Biochemist: The target is an acyl carrier protein from bacteria, and the binder is a nanobody. Residues are numbered sequentially along each chain.
Target sequence: MTDKTATDITKEIRAFLEENYLLSDDGSKLDENTSLLDEGIIDSTGVLELITFLEDEFGITVEDDEILPENLDSLAKITAYVERKSK
Starting binder sequence: QVQLVESGGGLVQAGGSLRLSCAASGYSLSRFDMGWFRQAPGKEREGVAAMDLLGVETLYADSVKGRFTISRDKGKNTVYLQMDSLKPEDTATYYCAATQGSFRFENFDQWGQGTQVTVSS

Predicted complex (target, then binder):
């Protein structure tokens, strides 16, 4: 069974974020290093929704002590976190 | 059901400092926005400080900016309010609160019992 690649993981997370939290589909792509909270792209409710998405889509469990900005506050950080949890 | 228990209140001289603690039981505070509110006699309850579940965003009432600091210790499941340069006007019952709703003072819906802070001149 082949594990998902980092590119596949990034694509799925990007789609979720862009479809649920960006105001328009104007062809712009979310920069992978942009702070999702500082830029107002997601709020606290959005973080909880993201966690549910990650658990359901990637079959991981997000532990309480892992709910941290270094794991969750940008597309790149979320991708790296999912890669670590999916091994 | 979250139970929130405040402590650290008391009598303090104007210009002094006090640190309030809010311990949660039954639930992890890592999944909640946390806040502190206060209510003085004859006034409506007002938001004082709040922190989102990641600790990235904070809110402060204008009347306490620069004097009060919200913080947390995830390992102890505890939220703090450091209150410096206290004034008699800060006298109130202080409440710890939590929400999983939007990060705004009006959305807090889990409440502690409150702890009294009295600042004498």
């Amino acid at each position: 069974m082949t594990d998902k690649t980092a590119t596949d993981i990034t694509k799925e997370i990007r789609a979720f974020l862009e479809e649920n939290y960006l105001l328009s589909d104007d062809g712009s792509k979310l920069d992978e290093n942009t702070s999702l909270l500082d830029e107002g792209i997601i709020d606290s409710t959005g973080v909880l929704e993201l966690i549910t998405f990650l658990e359901d889509e990637f079959g991981i469990t997000v532990e309480d002590d892992e709910i941290l900005p270094e794991n969750l506050d940008s597309l790149a950080k979320i991708t790296a976190y999912v890669e670590r949890k999916s091994k | 059901q979250v139970q929130l228990v405040e402590s650290g209140g008391g009598l303090v001289q104007a210009g002094g400092s006090l640190r309030l603690s809010c311990a949660a039981s039954g639930y992890s505070l890592s999944r909640f926005d946390m806040g502190w509110f206060r209510q003085a006699p004859g006034k409506e309850r007002e938001g004082v400080a709040a922190m989102d579940l990641l600790g990235v965003e904070t809110l402060y009432a204008d009347s306490v900016k620069g004097r009060f600091t919200i913080s947390r210790d995830k390992g102890k499941n505890t939220v703090y309010l450091q209150m410096d340069s206290l004034k008699p006007e800060d006298t109130a019952t202080y409440y710890c609160a939590a929400t999983q709703g939007s990060f705004r003072f009006e959305n807090f819906d889990q409440w502690g019992q409150g702890t009294q802070v009295t600042v004498s001149s």
Every structure and outcome here is computed, not measured, so the binding effects are forecasts that may be wrong. The first candidate makes two swaps in CDR2, the second binding loop: Leu53Tyr/Val56Ile. How does it fare against the starting design, our first parent?

Structural biologist: It is predicted to be very harmful, so the parent stays. In the parent, the binder's Leu53 packs against the target's Ser44, Val47 and Leu48, while Val56 lies against Leu37 and Pro69. The model finds no trustworthy placement for the double variant, so its new contacts can't be read. Tyrosine's bulk and polar hydroxyl may suit the greasy patch poorly, but the pair was tested together and neither swap can be blamed alone.

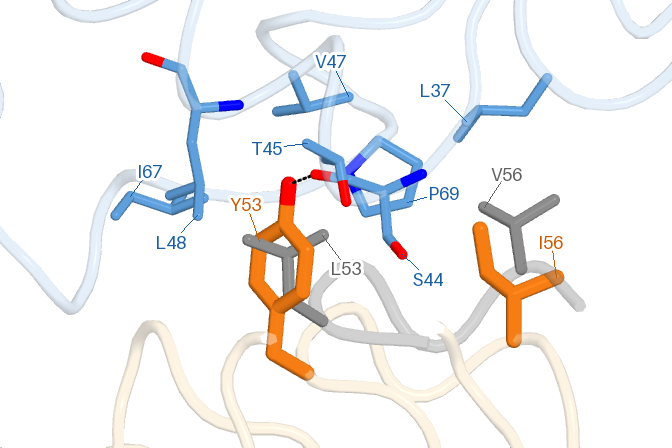
Leu53Tyr/Val56Ile near target residues Ser44, Val47, Leu48, Leu37 and Pro69; old side chains are gray, new ones orange and the target's residues blue. Throughout, dashed lines are the polar contacts of just the one model drawn; the text goes by what most predictions agree on, which may be fewer bonds.

Biochemist: The next candidate has a single CDR2 swap, Leu54Ser. What does a small polar side chain do there?

Structural biologist: It is expected to reduce affinity sharply, and the parent is unchanged. Leu54 of the binder sits on the target's Leu37, Ile67, Leu68 and Pro69, an almost wholly nonpolar surface. No reliable pose comes back for the serine version. Serine is smaller and polar, so it probably can't replace leucine's greasy contact.

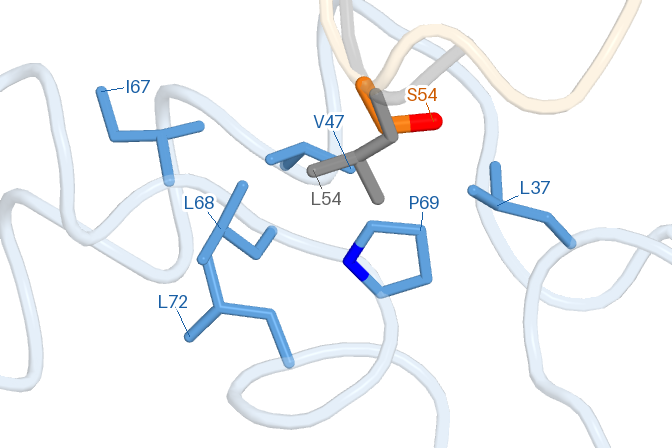
Leu54Ser, laid onto the earlier design's pose, near target residues Leu37, Ile67, Leu68 and Pro69.

Biochemist: Now Ser30Asn/Asp52His, one swap in CDR1, the first binding loop, and one in CDR2. Does the pair help?

Structural biologist: This candidate is less likely to bind, by the model, and the parent stays. The binder's Ser30 packs on the target's Asp64 and its side chain hydrogen-bonds to that residue's backbone. Asp52 makes only slight contact with Leu37 and Ser44. The variant's placement is too uncertain to show what replaces these contacts, and the two effects can't be separated.

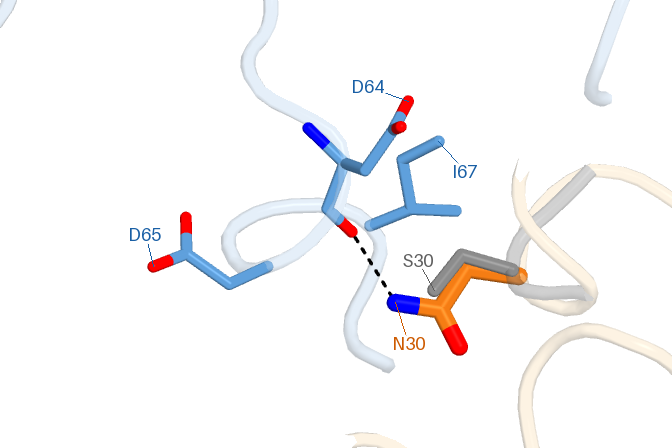
Ser30Asn from this candidate, near target residues Asp64, Asp65 and Ile67.

Biochemist: Asp33Tyr/Val56Tyr puts an aromatic ring in CDR1 and another in CDR2. What is the forecast?

Structural biologist: It comes out far behind in the prediction, so we keep the parent. Asp33 of the binder hydrogen-bonds to the target's Ser44, and Val56 packs on Leu37 and Pro69. With both tyrosines present, the model can't settle on a dependable arrangement. Two much larger side chains may be hard to fit, though the result doesn't say which one matters more.

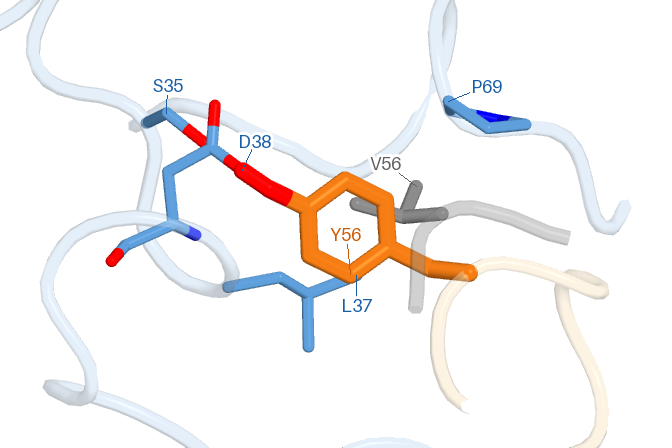
Val56Tyr from this candidate, near target residues Ser35, Leu37, Asp38 and Pro69.

Biochemist: Ser28Leu is a lone swap in CDR1, from small and polar to larger and greasy. What happens?

Structural biologist: It is predicted to weaken binding, and the parent holds its place. The binder's Ser28 both hydrogen-bonds to and packs against the target's Asp64. The leucine version gets no firm pose. A likely reason is that leucine's side chain can't hydrogen-bond, which makes it a poor partner for a charged aspartate.

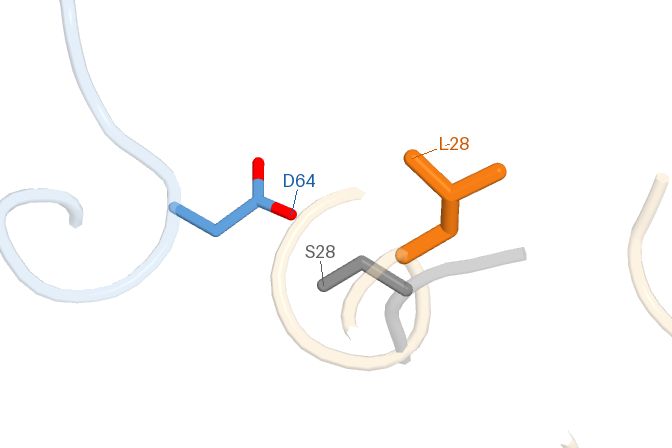
Ser28Leu near the target's Asp64.

Biochemist: On to CDR3, the third binding loop, with Gln100Val/Ser102Phe. Do these two swaps change the picture?

Structural biologist: They do: the candidate is predicted to be helpful and becomes the new parent. Gln100 of the binder packed on the target's Leu48; Val100 packs on both Ser44 and Leu48. Ser102 had only a glancing contact with Asp43 and Thr45, and Phe102 has no steady one. Elsewhere, the binder's Arg31 now also packs on Leu48, while Val56 gains Asp38 and gives up Pro69. Nonpolar valine plausibly suits Leu48, but the gain belongs to the pair.

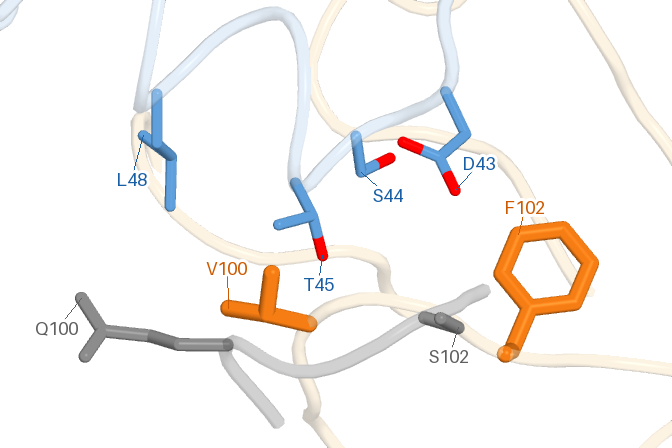
Gln100Val/Ser102Phe near target residues Asp43, Ser44, Thr45 and Leu48.

Biochemist: With that parent, Asp52Val is tried alone in CDR2. Is the acid there dispensable?

Structural biologist: Not according to the model, which expects it to reduce affinity by a wide margin; the parent remains. Yet the binder's Asp52 only grazes the target's Leu37 and Ser44, and the variant has no pose worth interpreting. The contacts therefore don't explain so large a drop.

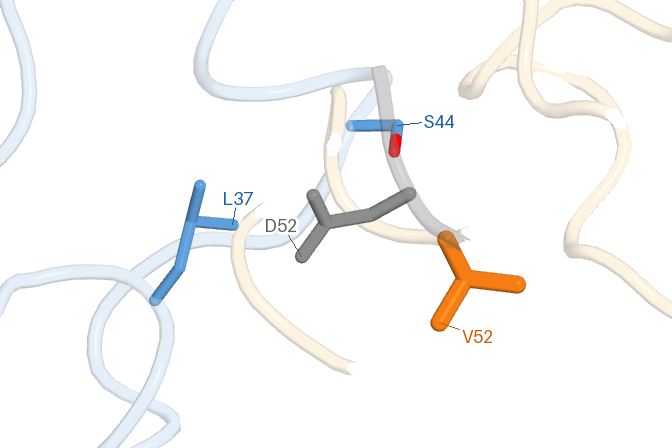
Asp52Val, laid onto the earlier design's pose, near target residues Leu37 and Ser44.

Biochemist: The next candidate changes all three loops at once: Arg31Ser/Leu53Ile/Gly101Thr. How does it do?

Structural biologist: Very poorly: it is predicted to weaken binding greatly, and it is not carried forward. In the parent, the binder's Arg31 forms a salt bridge with the target's Asp64, hydrogen-bonds to the backbone of Val62 and packs on Leu48 and Ile67. Leu53 covers Ser44, Val47 and Leu48, and Gly101 lightly touches Ser44 and Thr45. No convincing pose emerges for the triple variant. Losing arginine's charge may contribute, but three swaps share the result.

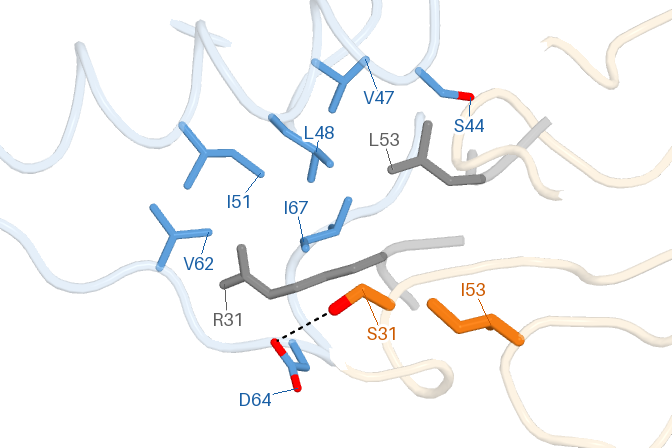
Arg31Ser/Leu53Ile from this candidate, near target residues Leu48, Val62, Asp64, Ile67, Ser44 and Val47.

Biochemist: Arg31Phe tests that CDR1 position by itself. Can an aromatic side chain stand in for arginine?

Structural biologist: It is far less likely to bind, by the model, so the parent stays. The residue replaced is the same Arg31 that pairs with the target's Asp64 and reaches the Val62 backbone. The phenylalanine version can't be placed with confidence. Phenylalanine could still offer nonpolar contact, but it has no positive charge for Asp64, which probably counts against it.

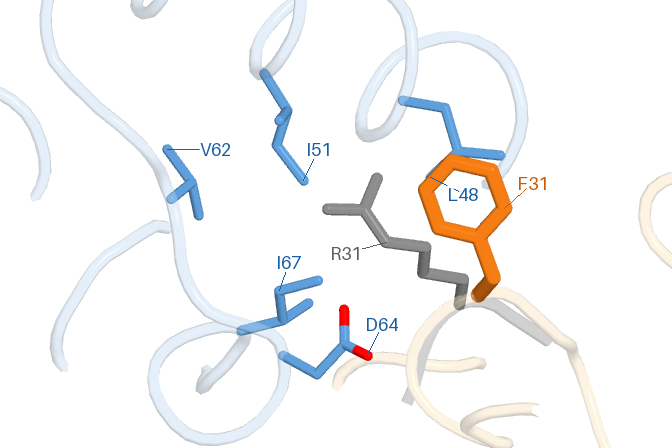
Arg31Phe, laid onto the earlier design's pose, near target residues Leu48, Val62, Asp64 and Ile67.

Biochemist: Ser28Asp/Asp33Ser adds an acid at one CDR1 position and removes one at another. What does the model make of it?

Structural biologist: It is predicted to be severely harmful, and the parent is kept. Ser28 of the binder hydrogen-bonds to the target's Asp64, and Asp33 does the same with Ser44. The model offers no solid pose for the pair. Asp28 would bring a negative charge towards the negative Asp64, a plausible source of repulsion, but this candidate can't separate that from the change at 33.

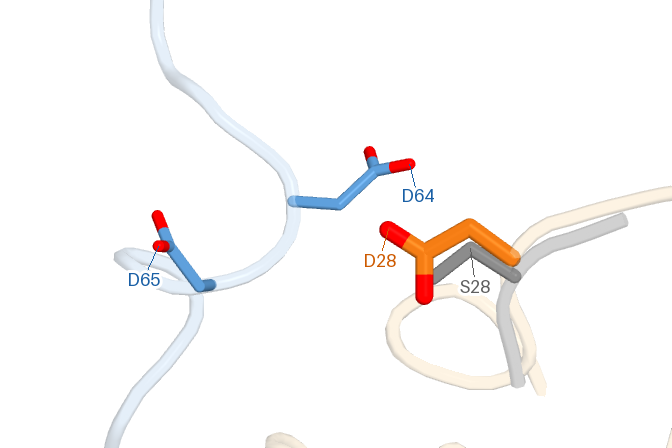
Ser28Asp from this candidate, laid onto the earlier design's pose, near target residues Asp64 and Asp65.

Biochemist: Val56Arg places a long, positive side chain in CDR2. Does it pay?

Structural biologist: No, it comes out behind in the prediction, and the parent stands. The binder's Val56 packs on the target's Leu37, Asp38 and Asp73. In the variant the whole pose shifts, and Arg56 has no steady contact with the target. Two nearby acids might seem to invite arginine, but its size and charge perhaps don't fit where compact valine sat.

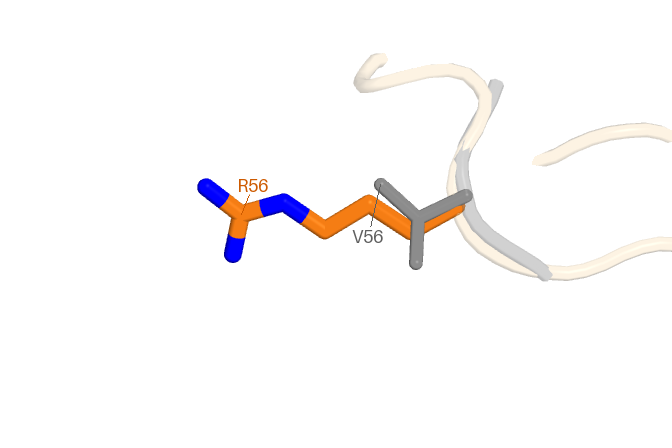
Val56Arg, with the old binder laid onto the new pose; no target residue is close enough to be drawn.

Biochemist: Another triple, again spread over the three loops: Ser30His/Leu53Ile/Phe102Ser. The last swap restores the starting residue. What is the result?

Structural biologist: It is expected to enhance affinity, and it becomes the parent. His30 of the binder still packs on the target's Asp64 but lacks serine's hydrogen bond to the backbone there. Ile53 keeps all of leucine's contacts, with Ser44, Val47 and Leu48. Position 102 has no steady contact before or after. Leu54 gains Val47 and Asp73, while Arg31 and Lys74 lose their hydrogen bonds to the backbones of Val62 and Ile67. With gains and losses mixed, the contacts don't show which swap helps.

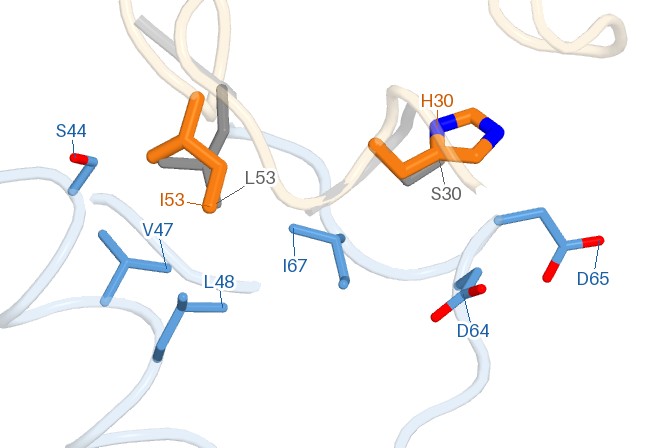
Leu53Ile/Ser30His from this candidate, near target residues Ser44, Val47, Leu48 and Asp64.

Biochemist: Leu54Val returns to the CDR2 leucine with a milder change. Is a smaller greasy side chain enough?

Structural biologist: It is predicted to weaken binding heavily, so the parent is retained. In this parent the binder's Leu54 touches the target's Leu37, Val47, Ile67, Leu68, Pro69, Leu72 and Asp73. The valine version yields no pose to rely on. Valine is nonpolar too, but shorter, so it may fill this broad contact less well.

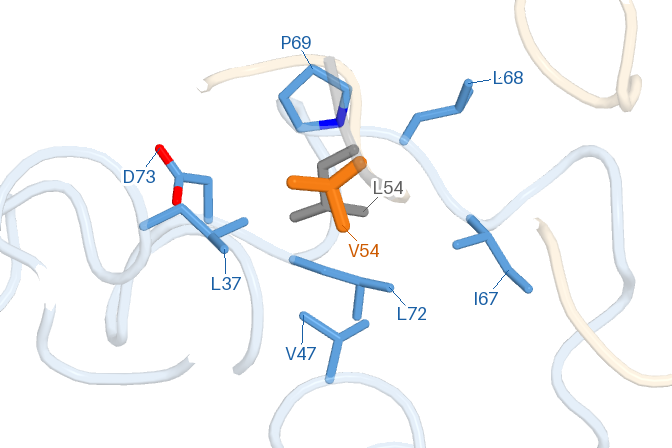
Leu54Val, laid onto the earlier design's pose, near target residues Leu37, Val47, Ile67, Leu68, Pro69, Leu72 and Asp73.

Biochemist: Leu54Asn/Val56Thr/Gly101Asn brings three more polar side chains to CDR2 and CDR3. How does that score with the model?

Structural biologist: It comes out well behind in the prediction, and nothing is carried forward. It replaces the binder's Leu54 with its wide nonpolar contact, Val56 on the target's Leu37, Asp38 and Asp73, and Gly101, whose backbone hydrogen-bonds to Ser44. The variant's pose is too doubtful to read. Polar asparagine is likely a poor match for the surface under position 54, though the three swaps aren't separated.

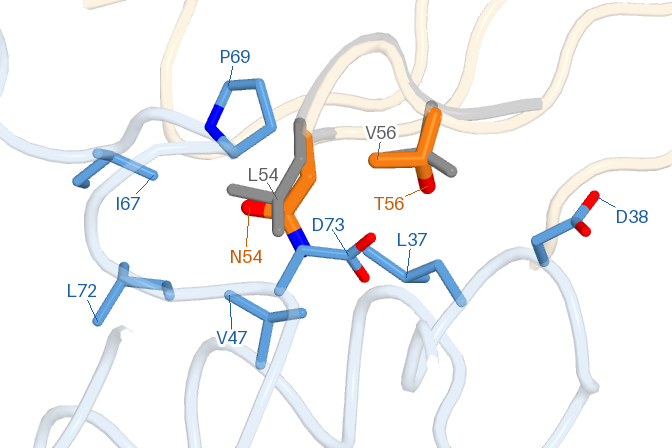
Leu54Asn/Val56Thr from this candidate, laid onto the earlier design's pose, near target residues Leu37, Asp38, Val47, Ile67, Pro69, Leu72 and Asp73.

Biochemist: Glu57Arg reverses a charge in CDR2. Which sign does the target prefer there?

Structural biologist: Positive, it seems: the swap is predicted to strengthen binding, and this candidate becomes the parent. The binder's Glu57 sat close to the target's Asp38, like charge beside like. Arg57 packs on Asp38 and Leu37, and its side chain hydrogen-bonds to the Leu37 backbone. Relief of repulsion, plus that new bond, probably explains the gain.

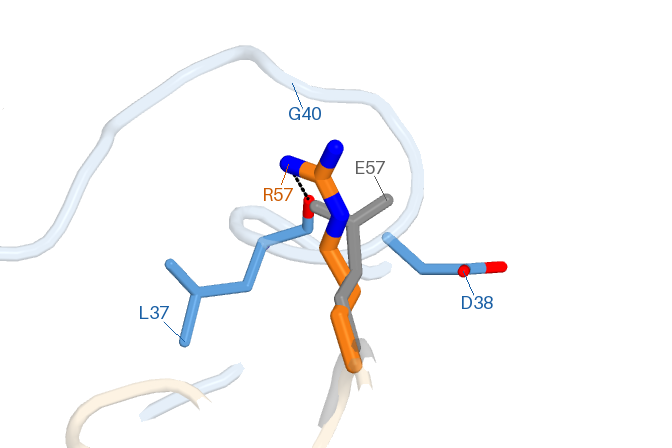
Glu57Arg near target residues Leu37 and Asp38.

Biochemist: Leu54Phe/Val100Gln/Phe103Met combines one CDR2 swap with two in CDR3. What is predicted?

Structural biologist: It is expected to reduce affinity severely, leaving the parent in place. The binder's Leu54 keeps its broad nonpolar contact in the parent, Val100 packs on the target's Ser44, Thr45 and Leu48, and Phe103 has no steady contact. The model can't position the variant convincingly. Phenylalanine may be too bulky for leucine's place, but the blame can't be divided among the three.

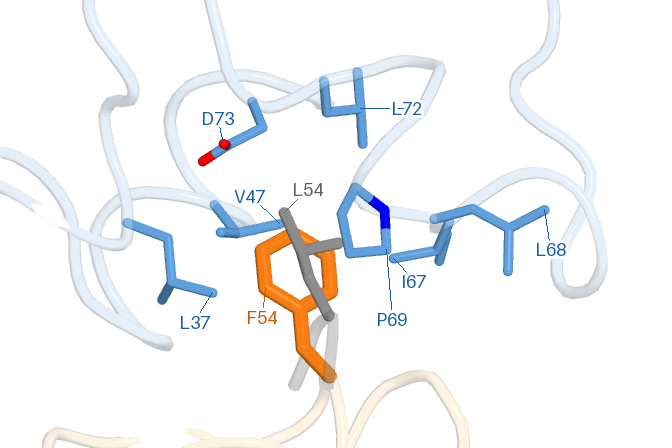
Leu54Phe from this candidate, near target residues Leu37, Val47, Ile67, Leu68, Pro69, Leu72 and Asp73.

Biochemist: Asp33Ser now appears without a companion in CDR1. Does serine suffice?

Structural biologist: It is predicted to be highly harmful by itself, and the parent stays. Asp33 of the binder hydrogen-bonds to the target's Ser44. The serine version has no clear pose. Serine can also hydrogen-bond, but it is shorter and uncharged, which may be why it fails to substitute.

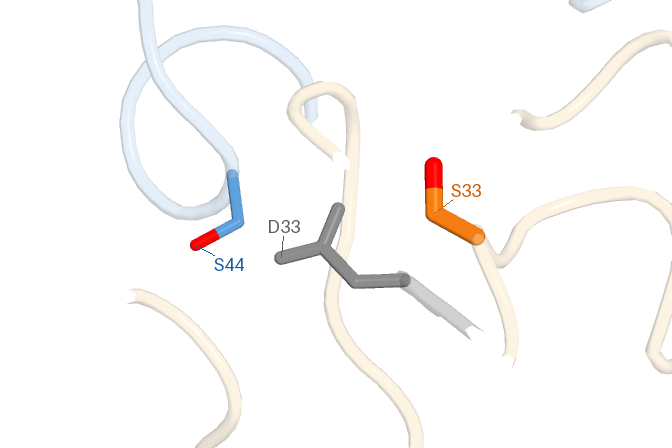
Asp33Ser near the target's Ser44.

Biochemist: Met34Val is also in CDR1, at a residue without steady target contact. Can it matter?

Structural biologist: By the model, yes: it is more likely to bind and becomes the parent. Neither Met34 nor Val34 steadily touches the target. Elsewhere, the backbone of the binder's Gly101 gains hydrogen bonds to the target's Ser44 and Thr45, while Val100 loses its packing on Leu48. An indirect effect is possible, but the contacts don't establish how the swap causes it.

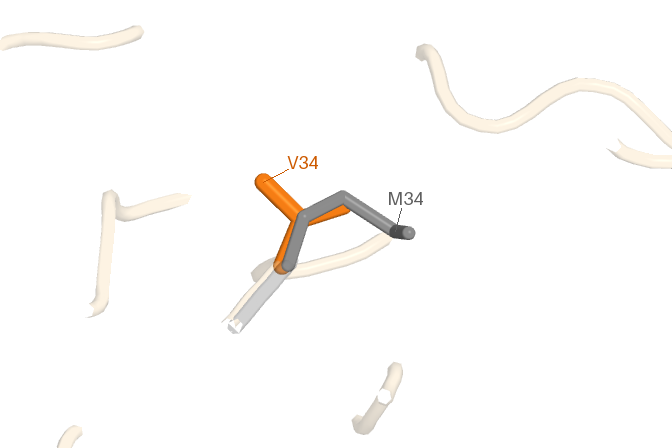
Met34Val in the binder; no target residue is close enough to be drawn.

Biochemist: Which design is best overall?

Structural biologist: This latest parent, predicted to be far ahead of the start. It carries Ser30His, Met34Val, Leu53Ile, Glu57Arg and Gln100Val.
Final binder sequence: QVQLVESGGGLVQAGGSLRLSCAASGYSLHRFDVGWFRQAPGKEREGVAAMDILGVRTLYADSVKGRFTISRDKGKNTVYLQMDSLKPEDTATYYCAATVGSFRFENFDQWGQGTQVTVSS

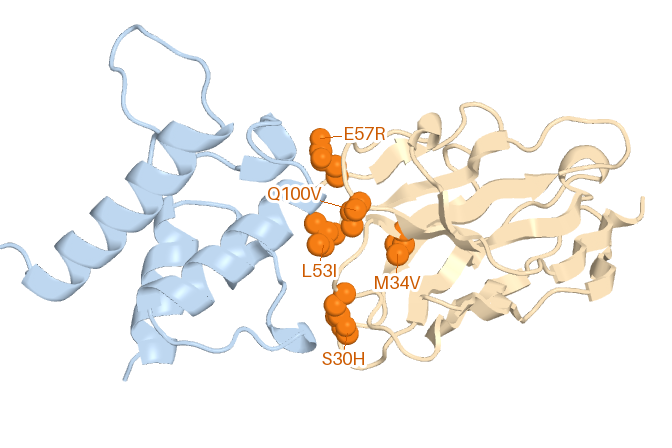
The whole final complex, with the target pale blue, the binder pale orange and the side chains that differ from the start as orange spheres.

Biochemist: So what does this target want from a binder?

Structural biologist: The predictions favor a greasy center with charge matched around it. Leucine at binder position 54 looks central, against the target's Leu37, Val47, Ile67, Leu68, Pro69 and Leu72. Serine and valine each fare far worse alone, and asparagine and phenylalanine appear only in failing combinations. Next to it, position 53 accepts isoleucine in one improved combination, and compact valine at 56 is favored over arginine.

Biochemist: And the charged and polar positions?

Structural biologist: Keep Arg31 for the target's Asp64 and Asp33 for Ser44. Small, polar Ser28 also suits Asp64; leucine is predicted to be worse, and aspartate fails alongside another swap. Arginine at 57 suits the surface by Asp38, so avoid an acid there. Keep Asp52 too, though its contacts don't explain why. Lys74, never varied, forms a salt bridge with Glu70 in the final model.

Biochemist: What stays uncertain?

Structural biologist: Histidine at 30 and valine at 100 arrived in helpful combinations, so their own shares are unknown. Gly101 bonds through its backbone, and its replacements failed only in company, so keeping glycine is the cautious choice. Position 102 teaches little, since swaps in both directions sat within improved candidates. Met34Val shows that a residue away from the interface may still matter.